The starting design was a 116-residue nanobody against a PrcB C-terminal domain-containing protein from Tenacibaculum, of which the sequence here may be just one domain.

Target: MSQSSQINFIDLYQGSLHGAGEEGLAEGTLVIKSATDWESFLNKINSVNNISGQFNSIIDFSKNYVIVAVDSVRSTSGFSIKLTKAQDEKDKLIINVTNKGPKPTDMVAMALMQPIDIIVINKTNKKIIFVTK

Starting nanobody: QVQLQESGGGLVQPGGSLRLSCAASGDISGLLEVGWYRQSPGKQRELVATIFNSGEALHVYSVKGRFTISRENAKNAWYLQMNSLKPEDTGVYYCHALFPGDRESWGQGTQVTVSS

The predicted pose of the binder on its target:
């Protein structure tokens, strides 16, 4: 199972949290390697609204890690955050963290939201490196 | 047939405020949304804000925090509150109503001039 040359990304959830930051998630990236840490994370994202009901939250951590990117709390709609594979080398996996916001001409709702992206990857000994884009 | 009349435009200094009003006469049954558009000299008419029959409102990001579209539920009237006005907000502002079957009505426009 541990093929050092290839790490597959499985999209789990991309969207926004709508609790105005009351979920308690800081802006940044997370690498979740255990069911215990995953359960703690799920409790946070579900603390205001049911988010994990929108995806399959059952993850086998003997074979997988979960990667999360969390944006800041935004004052309008139209923001997003996305994790993509930049480079998958023998010893390292480089992951792009891309933030996007509205163009001046985009129509937006005036609402507090916190963009989030969640992916699943194969368990790996590679060094995981995040690059902000 | 629905007729729209804008009012509230004028000359204002940068940082100032204006409240535009749009009054509808005629039958507004089936109205889907009302929007405010603006046209600056030499440019295309562009959407600024819209409010749906549901009450949901959208604004272009460039007016975030400065402009607010609203509806008076007891009247056939819509408003655009414009705060912190900038010279780039100068233009003719039009009220627009959309009905099923791509039927639409436009007002005559009201001039907004933001100048020091």
């Amino acid at each position: 199972m541990s093929q050092s040359s290839q790490i597959n990304f499985i999209d789990l959830y991309q969207g926004s949290l709508h609790g105005a930051g009351e979920e308690g998630l800081a802006e940044g990236t997370l690498v979740i390697k255990s069911a215990t840490d995953w359960e703690s994370f799920l409790n946070k994202i579900n603390s205001v609204n049911n988010i994990s009901g929108q995806f399959n939250s059952i993850i086998d951590f003997s074979k997988n890690y979960v990667i999360v990117a969390v944006d800041s709390v935004r004052s309008t709609s139209g923001f997003s955050i996305k994790l993509t594979k930049a480079q998958d080398e023998k010893d390292k996996l480089i992951i792009n963290v891309t933030n996007k916001g509205p163009k001046p001409t985009d129509m937006v709702a005036m609402a507090l939201m916190q963009p989030i992206d969640i992916i699943v990857i194969n368990k790996t000994n590679k060094k995981i490196i995040f690059v902000t884009k | 047939q629905v007729q729209l009349q804008e009012s509230g435009g004028g000359l204002v200094q940068p940082g100032g405020s204006l409240r535009l009003s749009c009054a509808a006469s005629g039958d507004i049954s089936g109205l889907l949304e009302v929007g405010w558009y603006r046209q600056s000299p030499g440019k295309q008419r562009e959407l600024v804000a819209t409010i749906f029959n549901s009450g949901e409102a959208l604004h272009v990001y460039s007016v975030k925090g400065r402009f607010t579209i609203s509806r008076e539920n007891a009247k056939n009237a819509w408003y655009l509150q414009m705060n912190s006005l900038k010279p780039e907000d100068t233009g003719v502002y039009y009220c627009h109503a959309l009905f099923p079957g791509d039927r639409e009505s436009w007002g005559q426009g009201t001039q907004v001039t933001v100048s020091s």

Numbered sequentially along each chain, not by an antibody scheme, the nanobody sat with CDR2 and the following framework along the target's M107–A109 strand and nearby loops. Binder L47, L58 and V60 lay against target M107. Binder H59, Y61 and S62 made backbone hydrogen bonds to target V108, D106 and P104, while binder K64 rested on target T76 and M110.

Nothing was measured in a lab: the structures were predicted, and every outcome was judged by a computed interface score. Each variant was built on and compared with the best design so far, the parent.

The first swap was E56M, at a CDR2 glutamate with no steady target contact. The modelled interface improved greatly, and this became the parent. M56 had no steady contact either, so the contacts don't explain the gain, though losing a negative charge near the interface may have helped.

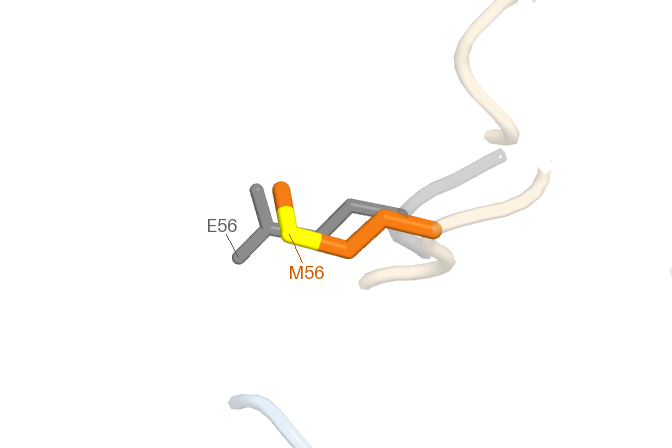
E56M, with no target residue close enough to draw; close-ups show old side chains in gray, new ones in orange and target residues in blue. The close-ups each come from a single predicted structure, whose polar contacts are dashed; the description keeps to bonds found in a majority of the models.

Next came N53D, M56E and L58E together in CDR2. N53 and M56 had no lasting contacts, while L58 lay across target M107, V108 and A109. Computed binding fell steeply, and the nanobody could not be placed reliably. Adding three acids, one on a nonpolar patch, was plausibly costly, but this also undid E56M, so the blame can't be divided.

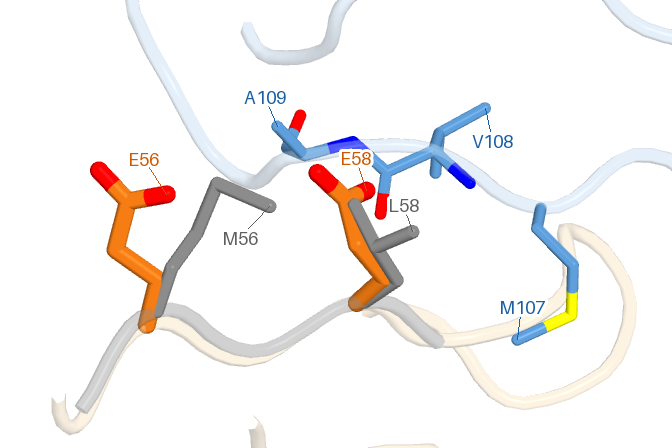
L58E and M56E overlaid on the parent's pose, with target M107, V108 and A109.

Another variant kept M56 and combined N53D and L58E with V34F in CDR1. Of the old residues, only L58 consistently touched the target. This was far inferior by the score. E58 still reached target M107, V108 and A109, while F34 and D53 found no steady partner. A carboxylate against hydrophobic side chains is a likely cost, although the other swaps could have contributed.

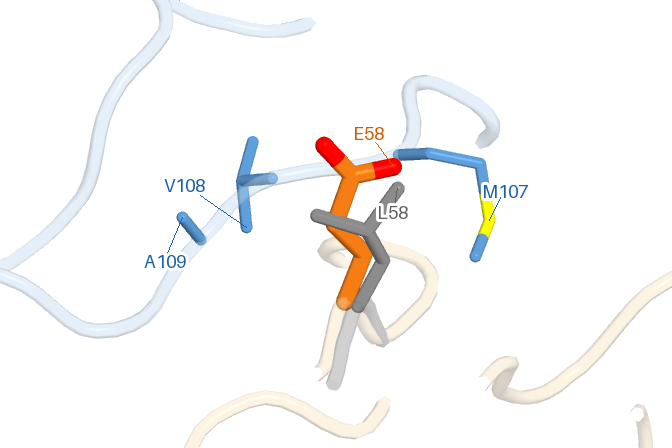
L58E beside target M107, V108 and A109.

T50S and A57L changed two CDR2 residues: T50 grazed target M107, and A57 brushed V108 and A109. The modelled interface deteriorated badly. With no dependable pose to inspect, neither the lost methyl at 50 nor the added bulk at 57 could be singled out.

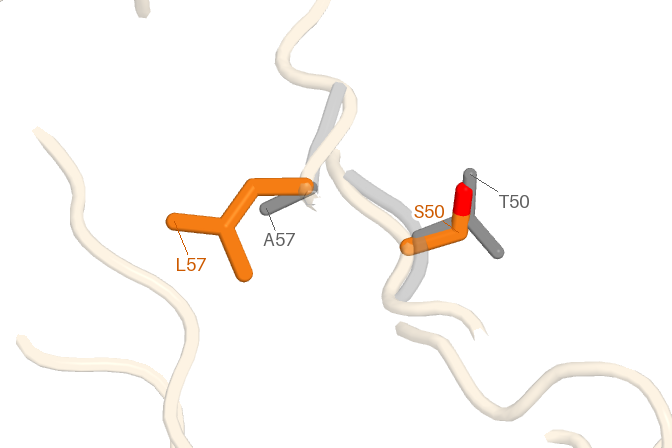
A57L and T50S overlaid on the parent's pose, with no target residue near enough to draw.

A57I was then paired with L58R, changing both the light contact with target V108 and A109 and the leucine lying on the strand. Computed binding dropped sharply, and the placement became uncertain. Arginine's charge seems poorly suited to that greasy surface, but this pair said nothing separate about isoleucine.

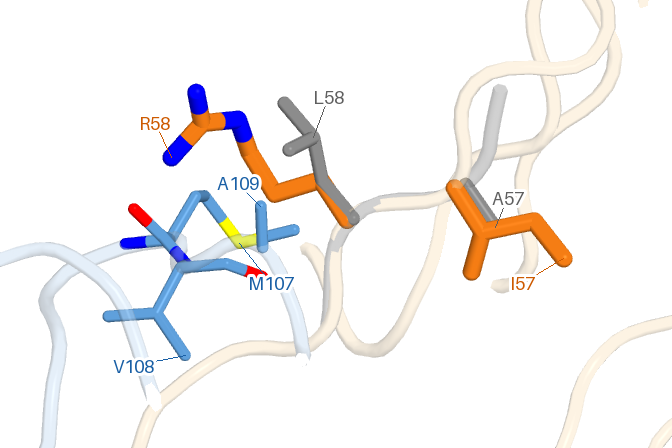
L58R and A57I overlaid on the parent's pose, with target M107, V108 and A109.

A57V on its own added two methyl groups to the alanine that skimmed target V108 and A109. The score put it far below the parent. V57 only brushed A109, so the larger side chain gained no packing in this background; the contacts don't account for the size of the loss.

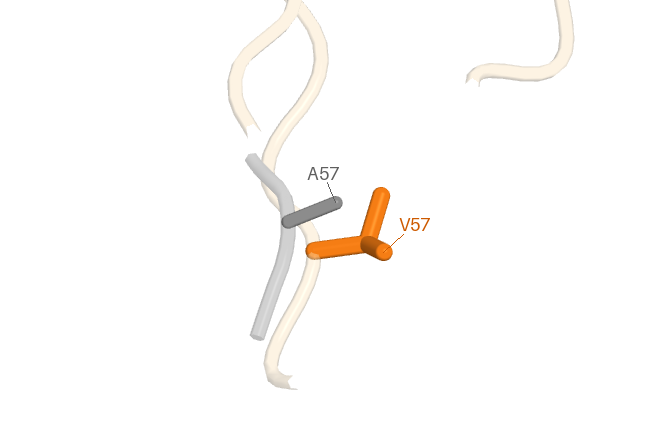
A57V, with no target residue within drawing range.

A57Y put an aromatic ring at the same lightly touching position. The modelled interface plainly deteriorated. Y57 made only glancing contact with target A109 and M110, suggesting that extra bulk here was not enough to produce close packing.

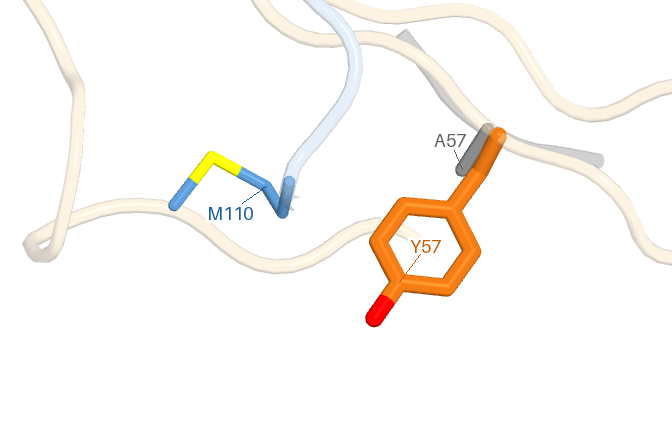
A57Y with target M110.

A57V, L58W and H59R changed three neighbours at once. A57 and L58 met the target strand as before, and H59 hydrogen-bonded backbone to backbone with target V108. Computed binding went down heavily, leaving no trustworthy pose. A57V had already been costly alone, so any harm from the large indole or the added charge could not be separated out.

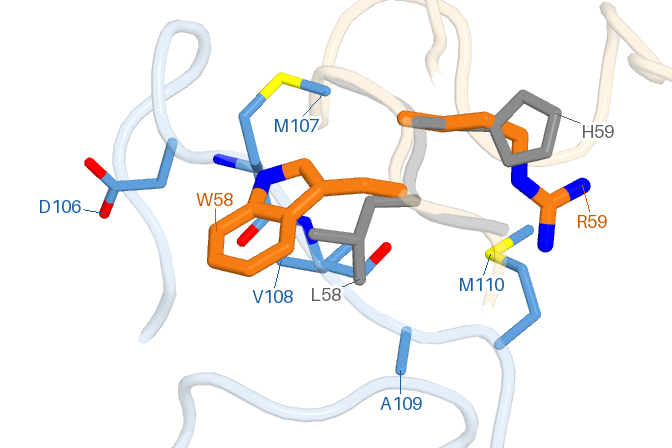
L58W and H59R overlaid on the parent's pose, with target D106 through M110.

L58R was tried alone, replacing the leucine on target M107, V108 and A109. It proved much inferior by the score, and the model could not settle on a placement. This swap was therefore enough to do the damage, probably because the patch offers a charged guanidinium no compensating partner.

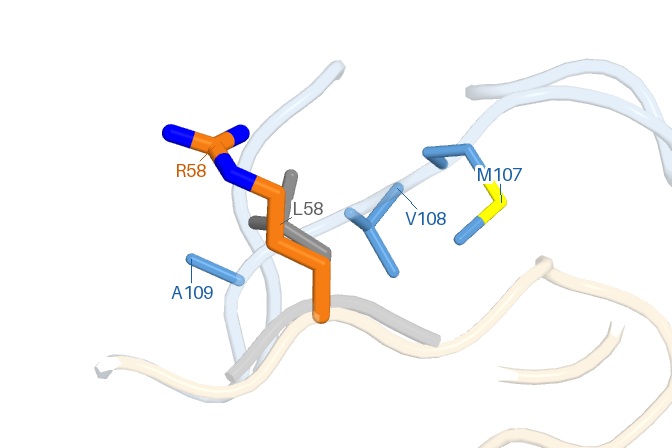
L58R overlaid on the parent's pose, with target M107, V108 and A109.

L58Y offered the same three target residues an uncharged ring instead of leucine. The modelled interface deteriorated severely, again without a reliable pose. Charge was evidently not the only issue at 58: a rigid ring with a polar tip may simply fit this surface poorly.

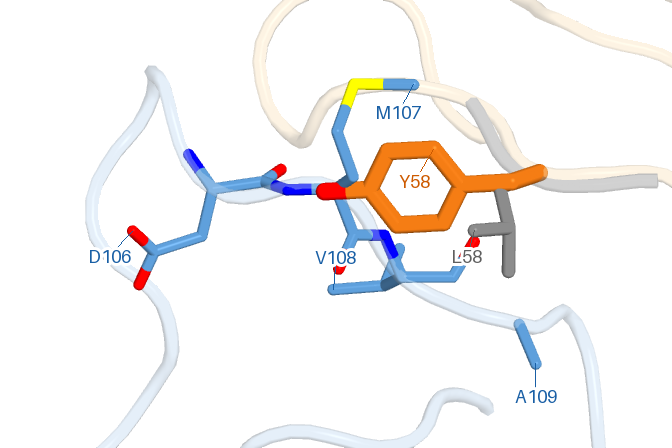
L58Y overlaid on the parent's pose, with target D106 through A109.

The next variant combined L32E, A57V and H59V. L32 in CDR1 had no steady contact, A57 grazed target V108 and A109, and H59 held the backbone bond to V108. Computed binding went up, and all three swaps were carried forward. V57 now formed a backbone hydrogen bond with target M110 and packed against it. V59 kept the V108 bond and also leaned on M110, while E32 stayed clear of the target and L58 lost its contact with M107.

Valines favor extended backbone, so the pair may have lengthened the strand pairing with the target. A57V alone had been harmful, so its effect appeared to depend on its companions, though no single swap could take the credit.

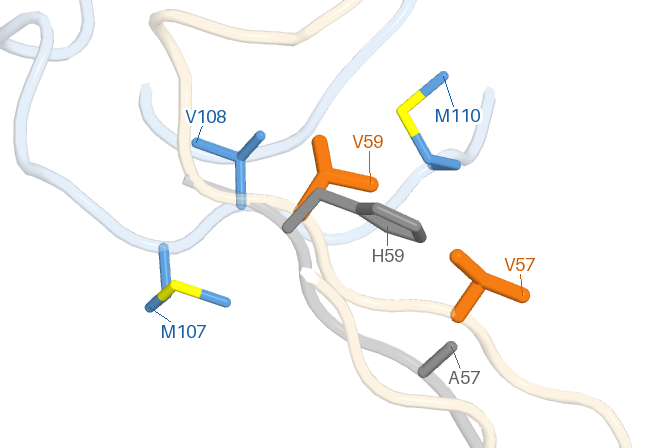
H59V and A57V with target M107, V108 and M110.

V57T, L58Y and V59Y followed. Both valines had been backbone-bonded to the target and packed on its M110, while L58 touched A109. This variant was far inferior by the score and had no convincing pose. Tyrosine at 58, already costly alone in the earlier parent, was a likely contributor; a hydroxyl at 57 and a ring at 59 may also have disturbed the packing.

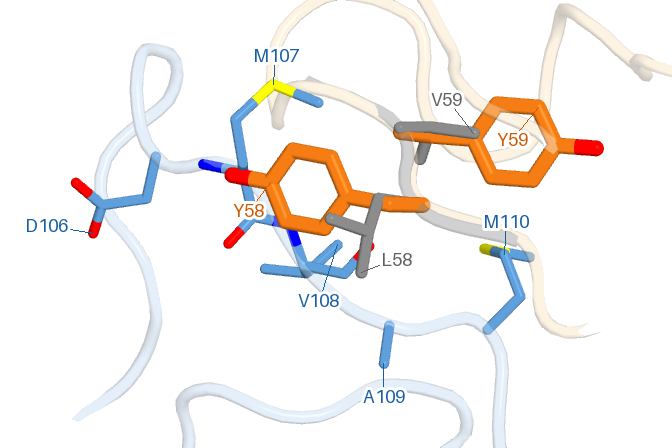
L58Y and V59Y overlaid on the parent's pose, with target D106 through M110.

V57I and L58M changed the valine bonded to target M110 and the leucine resting on A109. The modelled interface improved, making this the new parent. I57 kept both the backbone bond and the packing with M110, and M58 spanned target M107, V108 and A109. Flexible, nonpolar methionine may have followed the strand more closely, although the two swaps were not separated.

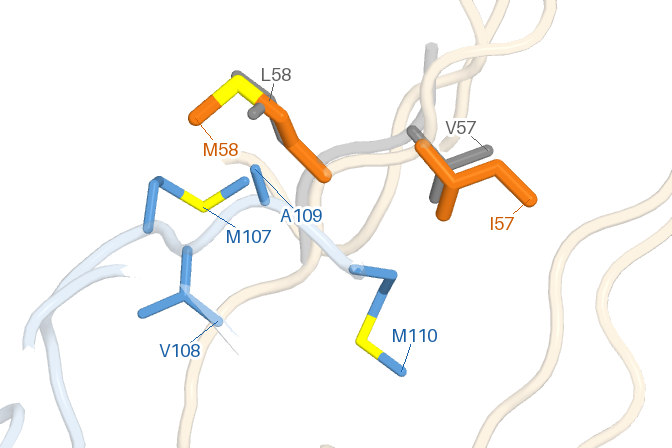
L58M and V57I with target M107 through M110.

M56L, I57K and M58W then replaced a slight contact with target A109, the residue bonded to M110, and the methionine spanning the strand. Computed binding plunged, and no placement was dependable. Lysine beside target M110 and another large ring at 58 were both plausible causes, with the effect of L56 unknown.

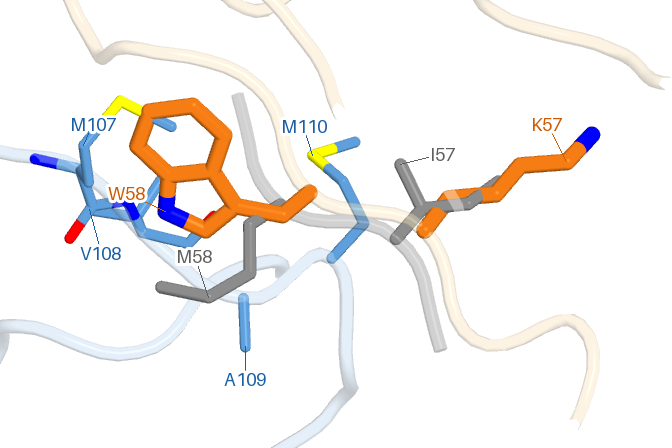
M58W and I57K overlaid on the parent's pose, with target M107 through M110.

I57A and V59H restored the starting residues at two positions that packed on target M110 and bonded to the backbone of M110 and V108, respectively. The result was plainly inferior by the score. H59 kept the V108 bond, but A57 only brushed V108 and A109. Both residues lost their M110 contacts, and binder M58 came off A109. Since E32 was still present, this supported a contribution from the branched pair itself.

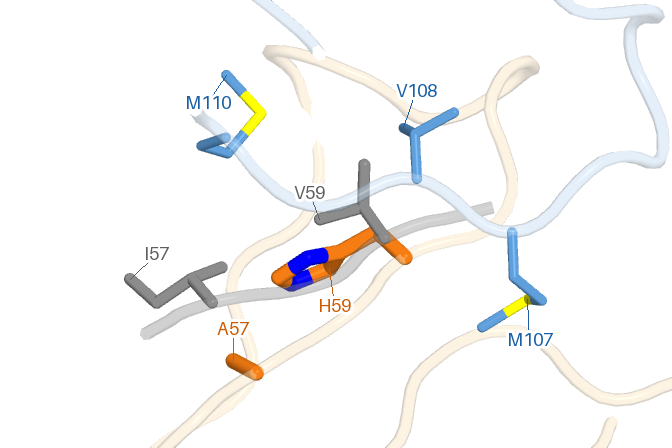
V59H and I57A with target M107, V108 and M110.

The best design overall was thus the one produced by V57I and L58M, differing from the start by L32E, E56M, A57I, L58M and H59V. Its predicted interface was confident and far superior to the starting one.

Final nanobody: QVQLQESGGGLVQPGGSLRLSCAASGDISGLEEVGWYRQSPGKQRELVATIFNSGMIMVVYSVKGRFTISRENAKNAWYLQMNSLKPEDTGVYYCHALFPGDRESWGQGTQVTVSS

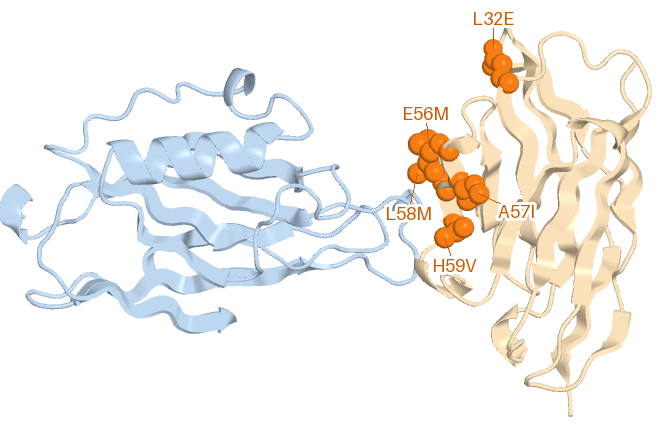
The whole final complex, with the target pale blue, the binder pale orange and side chains that differ from the start as orange spheres.

For this target, the predictions favored a binder strand running alongside target P104–M110, with backbone bonds from binder 57 to M110, 59 to V108, 61 to D106 and 62 to P104. Binder L47 and V60 covered target M107, Y61 lay against P102–P104 and V108, and K64 hydrogen-bonded to S75 while touching T76 and M110. Those framework residues were never varied, so their value was inferred from contacts alone.

Among the varied positions, the predictions preferred methionine over glutamate at 56, a nonaromatic hydrophobic residue such as methionine or leucine at 58, and beta-branched hydrophobic residues together at 57 and 59, against target M110. E32 came along without any demonstrated role. They argued against charges or aromatic rings at 58, and against enlarging 57 while histidine remained at 59.